# Design review: a nanobody against phosphocarrier protein NPr

Target, NPr: MSESRRTCTIVNQRGLHARASAKFVNAVSVLPDGCSVRVAKDGNEAVGGSILGLMMLGAAKGDSVEIIVAGDETGTVLDRLCAMIDDGFGED

Starting nanobody: QLQLVESGGGLVQAGGSMRLSCAASGTGSIDIMGWHRQAPGKQRELVAKIFIDWARYDDSVKGRFTISRDNTKNTVYLQMNSLKVEDTAVYYCAATTDDFPLREYWGQGTQVTVSS

Predicted structure:
Amino acid sequence: MSESRRTCTIVNQRGLHARASAKFVNAVSVLPDGCSVRVAKDGNEAVGGSILGLMMLGAAKGDSVEIIVAGDETGTVLDRLCAMIDDGFGED
Amino acid sequence: QLQLVESGGGLVQAGGSMRLSCAASGTGSIDIMGWHRQAPGKQRELVAKIFIDWARYDDSVKGRFTISRDNTKNTVYLQMNSLKVEDTAVYYCAATTDDFPLREYWGQGTQVTVSS
């Protein structure tokens, strides 16, 4: 069993709001079936496929979140998901 | 609002190849584009979908079909090789935007018929 974790900082103005959470969920939806994603903040966790769950983390600009990927190719998946976060989900 | 237009379907002999195209027009940021198919008497099923350059395939088409996307043209392609009679279906283009709630858009479908 392989699990990898990486901490990313929220950089977009509106944080992990509805549109940003939707983009994250869309990215997760194309991952292999054997790959699972969770996002953690301040002791709370959300399933990477849940827009409402992600929004409830309350991650704002400047906050850190931990991306947790289990399954195959976890490093590649983390690279891509964290790149999306580092790019601010394409938002200002 | 997005409109999806498929092209490229038709009749092909088993073992042959075919390429489907789907162009999206309208407004909105498209995250996912993909293809589904529905054979007579069957449920519509995922064939392949792609987010940027991340592709996912149904097991029945892995190694035979390739999905690709031109993000500058909002166009998705499905290259179908080593076609089997079982691939006969109406193929539908689909796209998902980054709206909340998530919205999925569908084309009218194109018939692919594989004869033995």

The site is largely helical. Target Asn26 and Val30 lie at its centre, between basic Arg19 and Lys23 and acidic Asp33. The starting nanobody's CDR1 meets the centre, CDR2 covers a hydrophobic patch around target Ala27 and Val30, and CDR3 reaches another at target Ile51 and Leu52. Numbering is sequential along each chain, not an antibody scheme.

Every structure and binding effect described here is computed, not measured.

## 1. I50Y and T96H

With I50Y and T96H, predicted affinity falls sharply. Binder Ile50 in CDR2 has no steady target contact, and Thr96 in CDR3 only grazes target Asn26. The candidate cannot be placed reliably on NPr; the larger rings may disturb the nanobody's own packing.

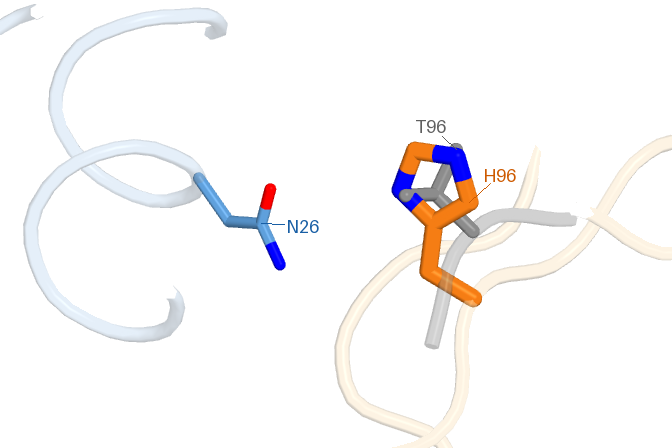
T96H beside target Asn26, with the old side chain gray, the new one orange and target residues blue. The close-ups each come from a single predicted structure, whose polar contacts are dashed; the text goes by what most predictions agree on, which may be fewer bonds.

## 2. I32V

The I32V variant is predicted to gain affinity and becomes the best design so far. In CDR1, Ile32 rests against target Asn26 and Val30, while valine, one carbon smaller, meets only Asn26 in this model. The contacts do not explain the gain.

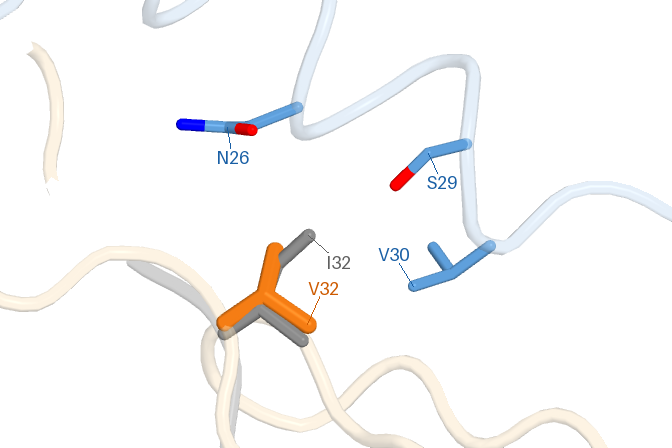
I32V with target Asn26, Ser29 and Val30.

## 3. R56L and T96N

Versus the best design so far, the R56L and T96N candidate is predicted to bind more weakly. CDR2's Arg56 forms a salt bridge with target Asp33 and hydrogen bonds to the target backbone at Ser29 and Leu31. Leucine offers only nonpolar contact, with target Val30 and Leu31. Binder position 96 stays marginal, so the lost polar bonds are the likelier cause.

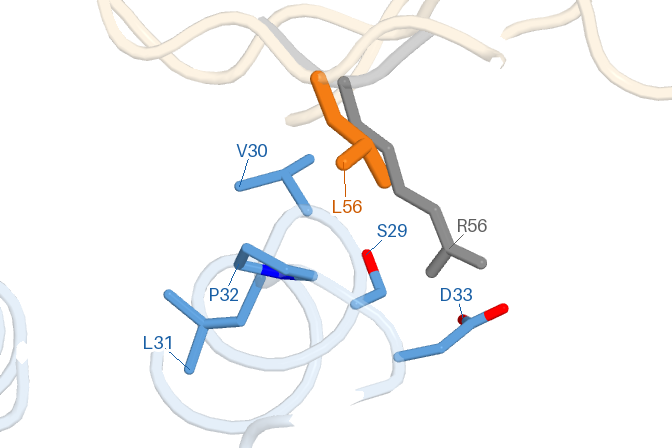
R56L with target Ser29 through Asp33.

## 4. D53E and R56Y

With D53E and R56Y, affinity is expected to decrease greatly. Binder Asp53 brushes target Arg80, while Glu53 finds no lasting partner. Binder Tyr56 still touches target Val30 but trades the Asp33 salt bridge for a hydrogen bond and drops the backbone bonds. This suggests a preference for positive charge at 56, though neither replacement is tested alone.

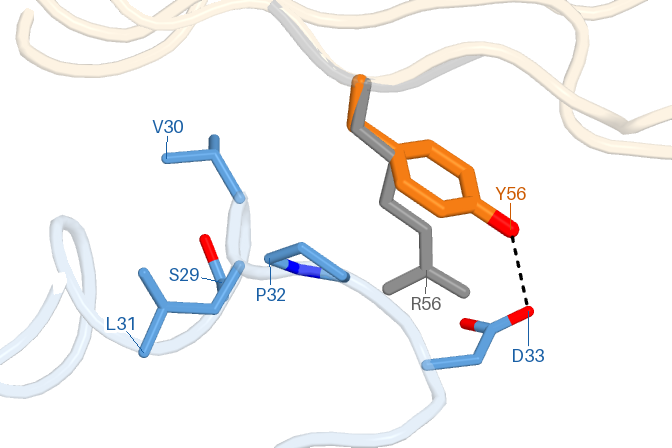
R56Y with target Ser29 through Asp33.

## 5. F100I

The F100I variant is predicted to lose affinity. In CDR3, isoleucine touches target Ala18 and Ile51 just as phenylalanine does, but nearby binder Leu102 loses contact with target Ala22. The flat ring probably fills this patch and supports the loop better than a smaller, branched side chain.

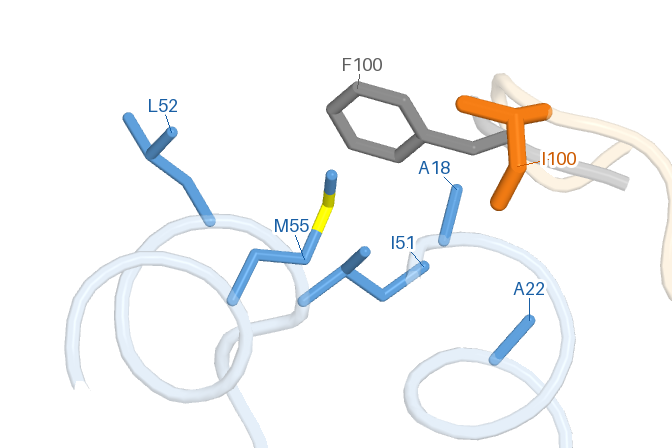
F100I with target Ala18, Ala22, Ile51, Leu52 and Met55.

## 6. S29D and D31S

Against the best design so far, the S29D and D31S candidate is the stronger predicted binder, and both replacements carry forward. Together they move a negative charge along CDR1. Binder position 29 goes from grazing target Lys23 to a salt bridge with target Arg19, while position 31 gives up its Lys23 bridge but keeps its hydrogen bond to target Asn26.

Elsewhere, binder Asp98 leaves target Arg19 and bonds to Asn26, binder Phe51 gains target Lys23, and binder Phe100 loses target Ala18. The benefit may come from this wider rearrangement.

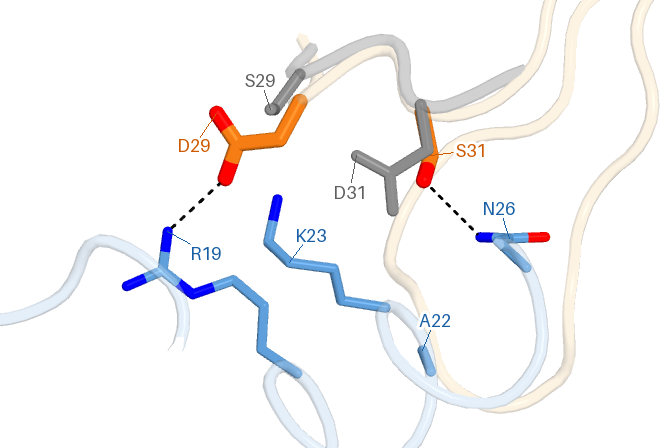
D31S and S29D with target Arg19, Ala22, Lys23 and Asn26.

## 7. S31I, I50T and F51Y

With S31I, I50T and F51Y, modelled affinity drops steeply. Binder Ile31 lies against target Lys23 and cannot supply serine's hydrogen bond to target Asn26. Binder Tyr51 loses both of those target residues, while Thr50 stays peripheral. The binder's Thr97 bond to Asn26 and its Asp29 salt bridge also disappear. The looser hold on Asn26 plausibly contributes.

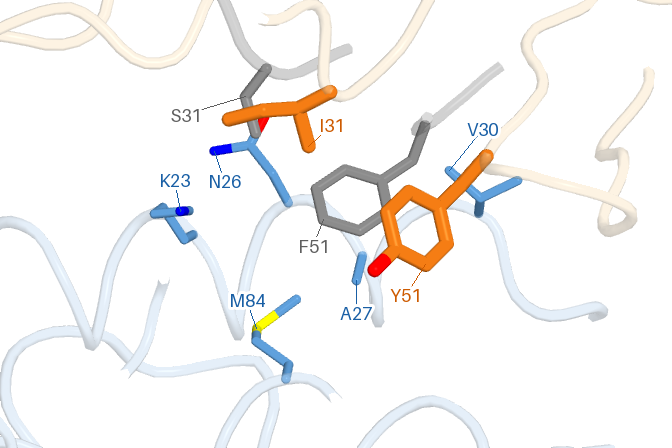
F51Y and S31I with target Lys23, Asn26, Ala27, Val30 and Met84.

## 8. S31D, W54D and T96Y

The S31D, W54D and T96Y variant is expected to lose much of its affinity, and yields no trustworthy complex. Beforehand, binder Trp54 spans target Ala27, Val30, Leu31, Arg80 and Leu81, a mostly nonpolar surface ill suited to a small carboxylate. The other two replacements, both beside target Asn26, may add to the loss.

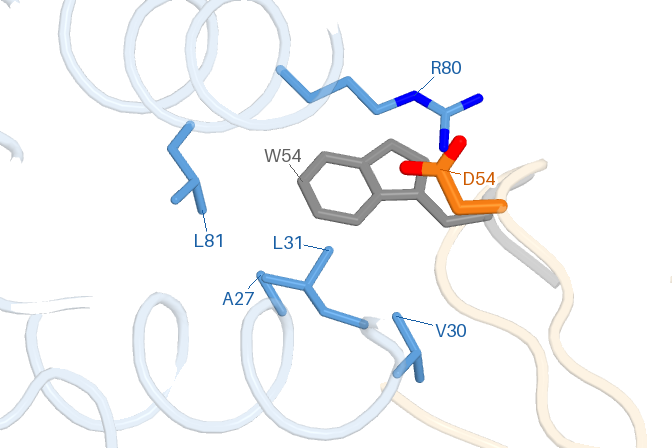
W54D laid onto the earlier design's pose, with target Ala27, Val30, Leu31, Arg80 and Leu81.

## 9. V32H and T97S

Compared with the best design so far, the V32H and T97S candidate is predicted to bind far more weakly. Its placement is uncertain. Histidine may crowd the space where binder Val32 meets target Asn26 and Val30, and serine may loosen the CDR3 backbone where Thr97 bonds to Asn26.

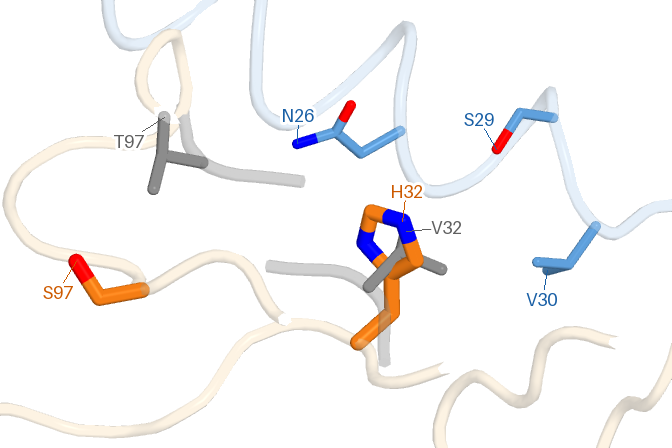
V32H and T97S with target Asn26, Ser29 and Val30.

## 10. D29S, V32I and F100L

With D29S, V32I and F100L, computed affinity decreases greatly, and no dependable binding geometry emerges. The candidate removes the charge paired with target Arg19, undoes the favorable I32V, and takes the aromatic ring away from target Ile51 and Leu52. Their individual costs cannot be separated.

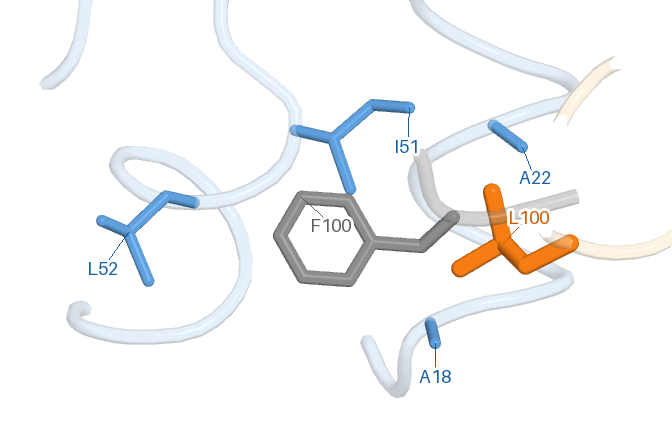
F100L with target Ala18, Ala22, Ile51 and Leu52.

## 11. D98E and F100I

The D98E and F100I variant is predicted to suffer a large loss of affinity, and its contacts are unresolved. F100I alone costs less in an earlier background, so D98E may add harm. Glutamate's extra carbon could misalign the bonds that binder Asp98 makes with target Lys23 and Asn26.

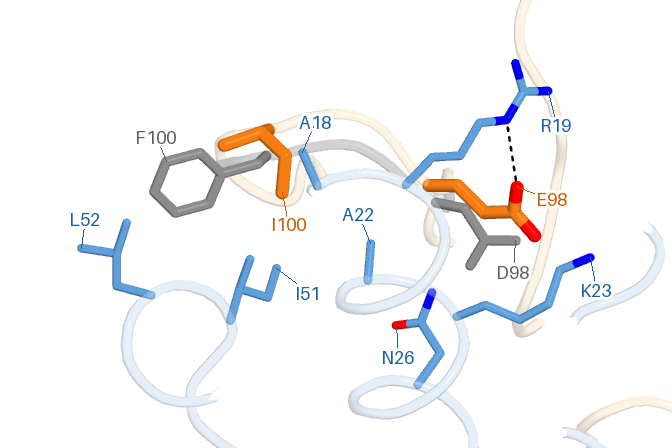
D98E and F100I with target residues including Lys23, Asn26, Ile51 and Leu52.

## 12. S31D, V32I and F100S

Versus the best design so far, the S31D, V32I and F100S candidate is a much weaker binder by prediction. Small, polar Ser100 in CDR3 abandons target Ile51 and Leu52. Binder Asp31 exchanges target Asn26 for a salt bridge to Lys23, binder Ile32 misses target Val30, and binder Asp29 loses target Arg19. Although binder Asp53 also pairs with target Arg80, the new salt bridges apparently cannot offset these losses.

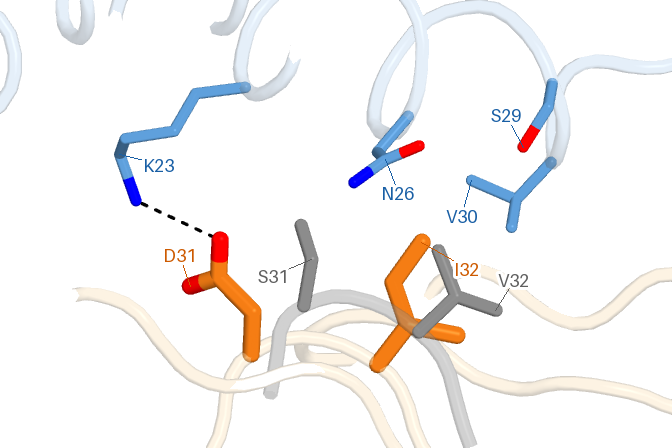
V32I and S31D with target Lys23, Asn26, Ser29 and Val30.

## 13. R56K, D98N and D99K

With R56K, D98N and D99K, predicted affinity increases, and all three carry forward. Binder Lys56 loses a bond to the target backbone but keeps target Val30 and the Asp33 salt bridge. Binder Asn98 gives up its salt bridge and backbone bond to target Lys23, yet still rests against it and bonds to target Asn26. Binder Thr96 gains its own hydrogen bond to Asn26.

Binder position 99 only skims target Ala22 and Ile51, before and after. Fuller bonding around Asn26 may explain the gain, but no single replacement can be credited.

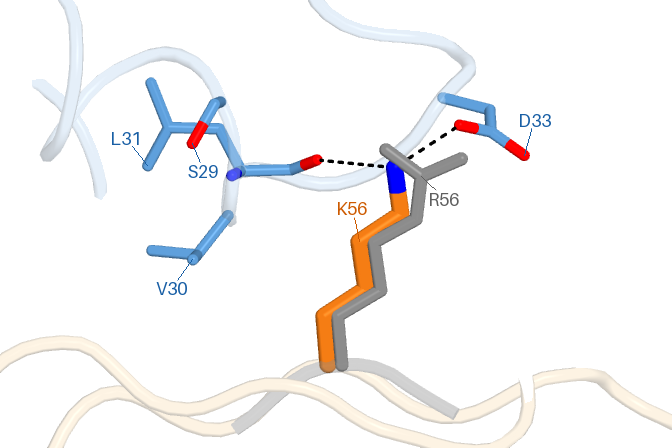
R56K with target Ser29, Val30, Leu31 and Asp33.

## 14. V32Q, F51D and K99M

The V32Q, F51D and K99M variant is expected to lose affinity heavily, with no credible bound arrangement. Binder Phe51 ordinarily covers target Lys23, Asn26, Ala27, Val30 and Met84, with binder Val32 alongside. Making both polar probably matters more than changing the peripheral Lys99.

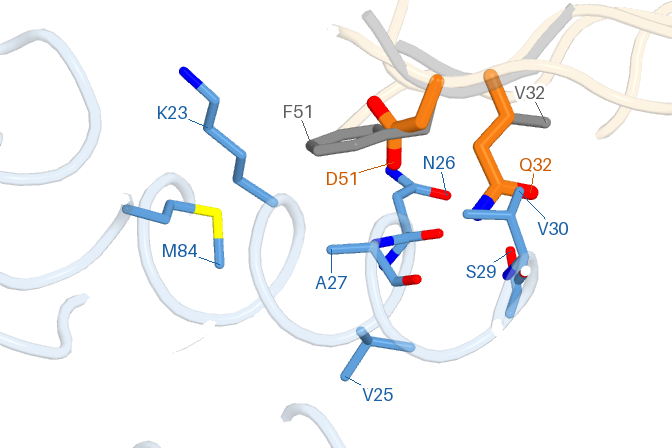
F51D and V32Q laid onto the earlier design's pose, with target residues including Asn26, Ala27, Val30 and Met84.

## 15. S31P and V32A

Next to the best design so far, the S31P and V32A candidate is modelled as the weaker binder. In CDR1, proline loses serine's hydrogen bond to target Asn26, and alanine still meets Asn26 but falls short of target Val30. Binder Trp54 also loses target Leu81. This thinner contact seems to outweigh a new salt bridge from binder Asp29 to target Lys23.

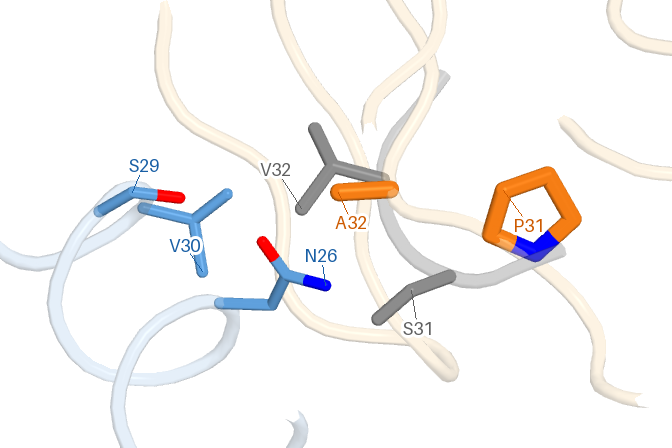
V32A and S31P with target Asn26, Ser29 and Val30.

## 16. K56W and F100Y

With K56W and F100Y, affinity is predicted to fall a long way, and the complex is too uncertain to read. Tryptophan removes the charge facing target Asp33, while tyrosine brings a hydroxyl toward nonpolar target Ile51 and Leu52. Either could be responsible.

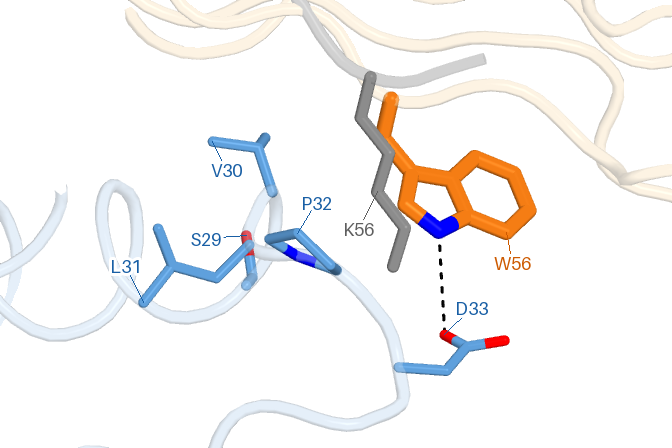
K56W with target Ser29 through Asp33.

## 17. D29W and N98Y

The D29W and N98Y variant loses a great deal of computed affinity and has no reliable placement. Bulky rings replace binder Asp29, which pairs with target Arg19, and binder Asn98, which bonds to target Asn26. They probably fit this polar region poorly.

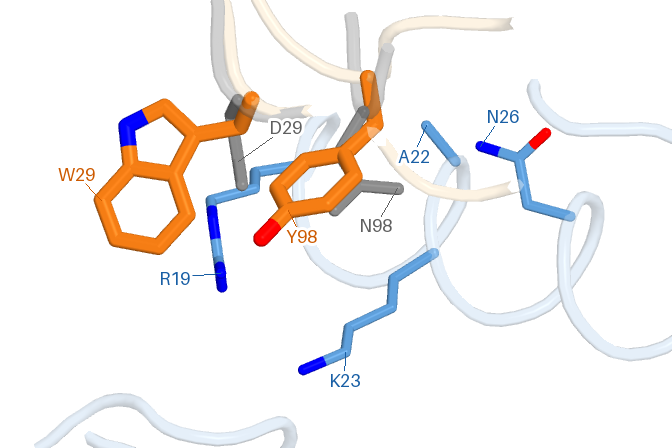
N98Y and D29W laid onto the earlier design's pose, with target Arg19, Ala22, Lys23 and Asn26.

## The resulting design

Candidate 13 is the best overall, with far stronger predicted binding than the start. It carries S29D, D31S, I32V, R56K, D98N and D99K, and its interface is modelled with confidence.

Final sequence: QLQLVESGGGLVQAGGSMRLSCAASGTGDISVMGWHRQAPGKQRELVAKIFIDWAKYDDSVKGRFTISRDNTKNTVYLQMNSLKVEDTAVYYCAATTNKFPLREYWGQGTQVTVSS

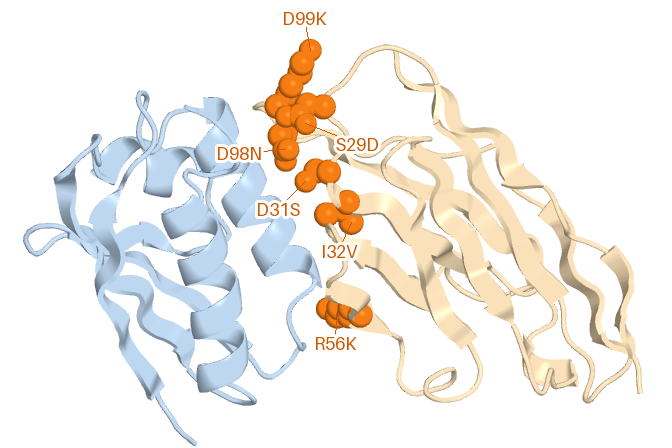
The final complex, with NPr pale blue, the nanobody pale orange and side chains that differ from the start as orange spheres.

## What NPr wants from a binder

The predictions favor aromatic cover on both hydrophobic patches: binder Phe51 and Trp54 around target Ala27 and Val30, and binder Phe100, assisted by Leu102, around target Ile51. Among these, only position 100 is tested alone. At binder position 32, valine is preferred to isoleucine.

They also favor compact hydrogen-bonding partners around target Asn26, supplied by binder Ser31, Thr96, Asn98 and the Thr97 backbone. Complementary charges suit the edges, with binder Asp29 facing target Arg19 and a lysine or arginine at 56 facing target Asp33. Binder Lys49, never varied, bonds to the backbone of target Ser29.

The models disfavor candidates with acids at binder positions 51 or 54, an uncharged 56, any tested substitute for Phe100, or bulky residues at 29, 32, 50, 96 or 98. Most of these cautions rest on combined replacements, so each is provisional.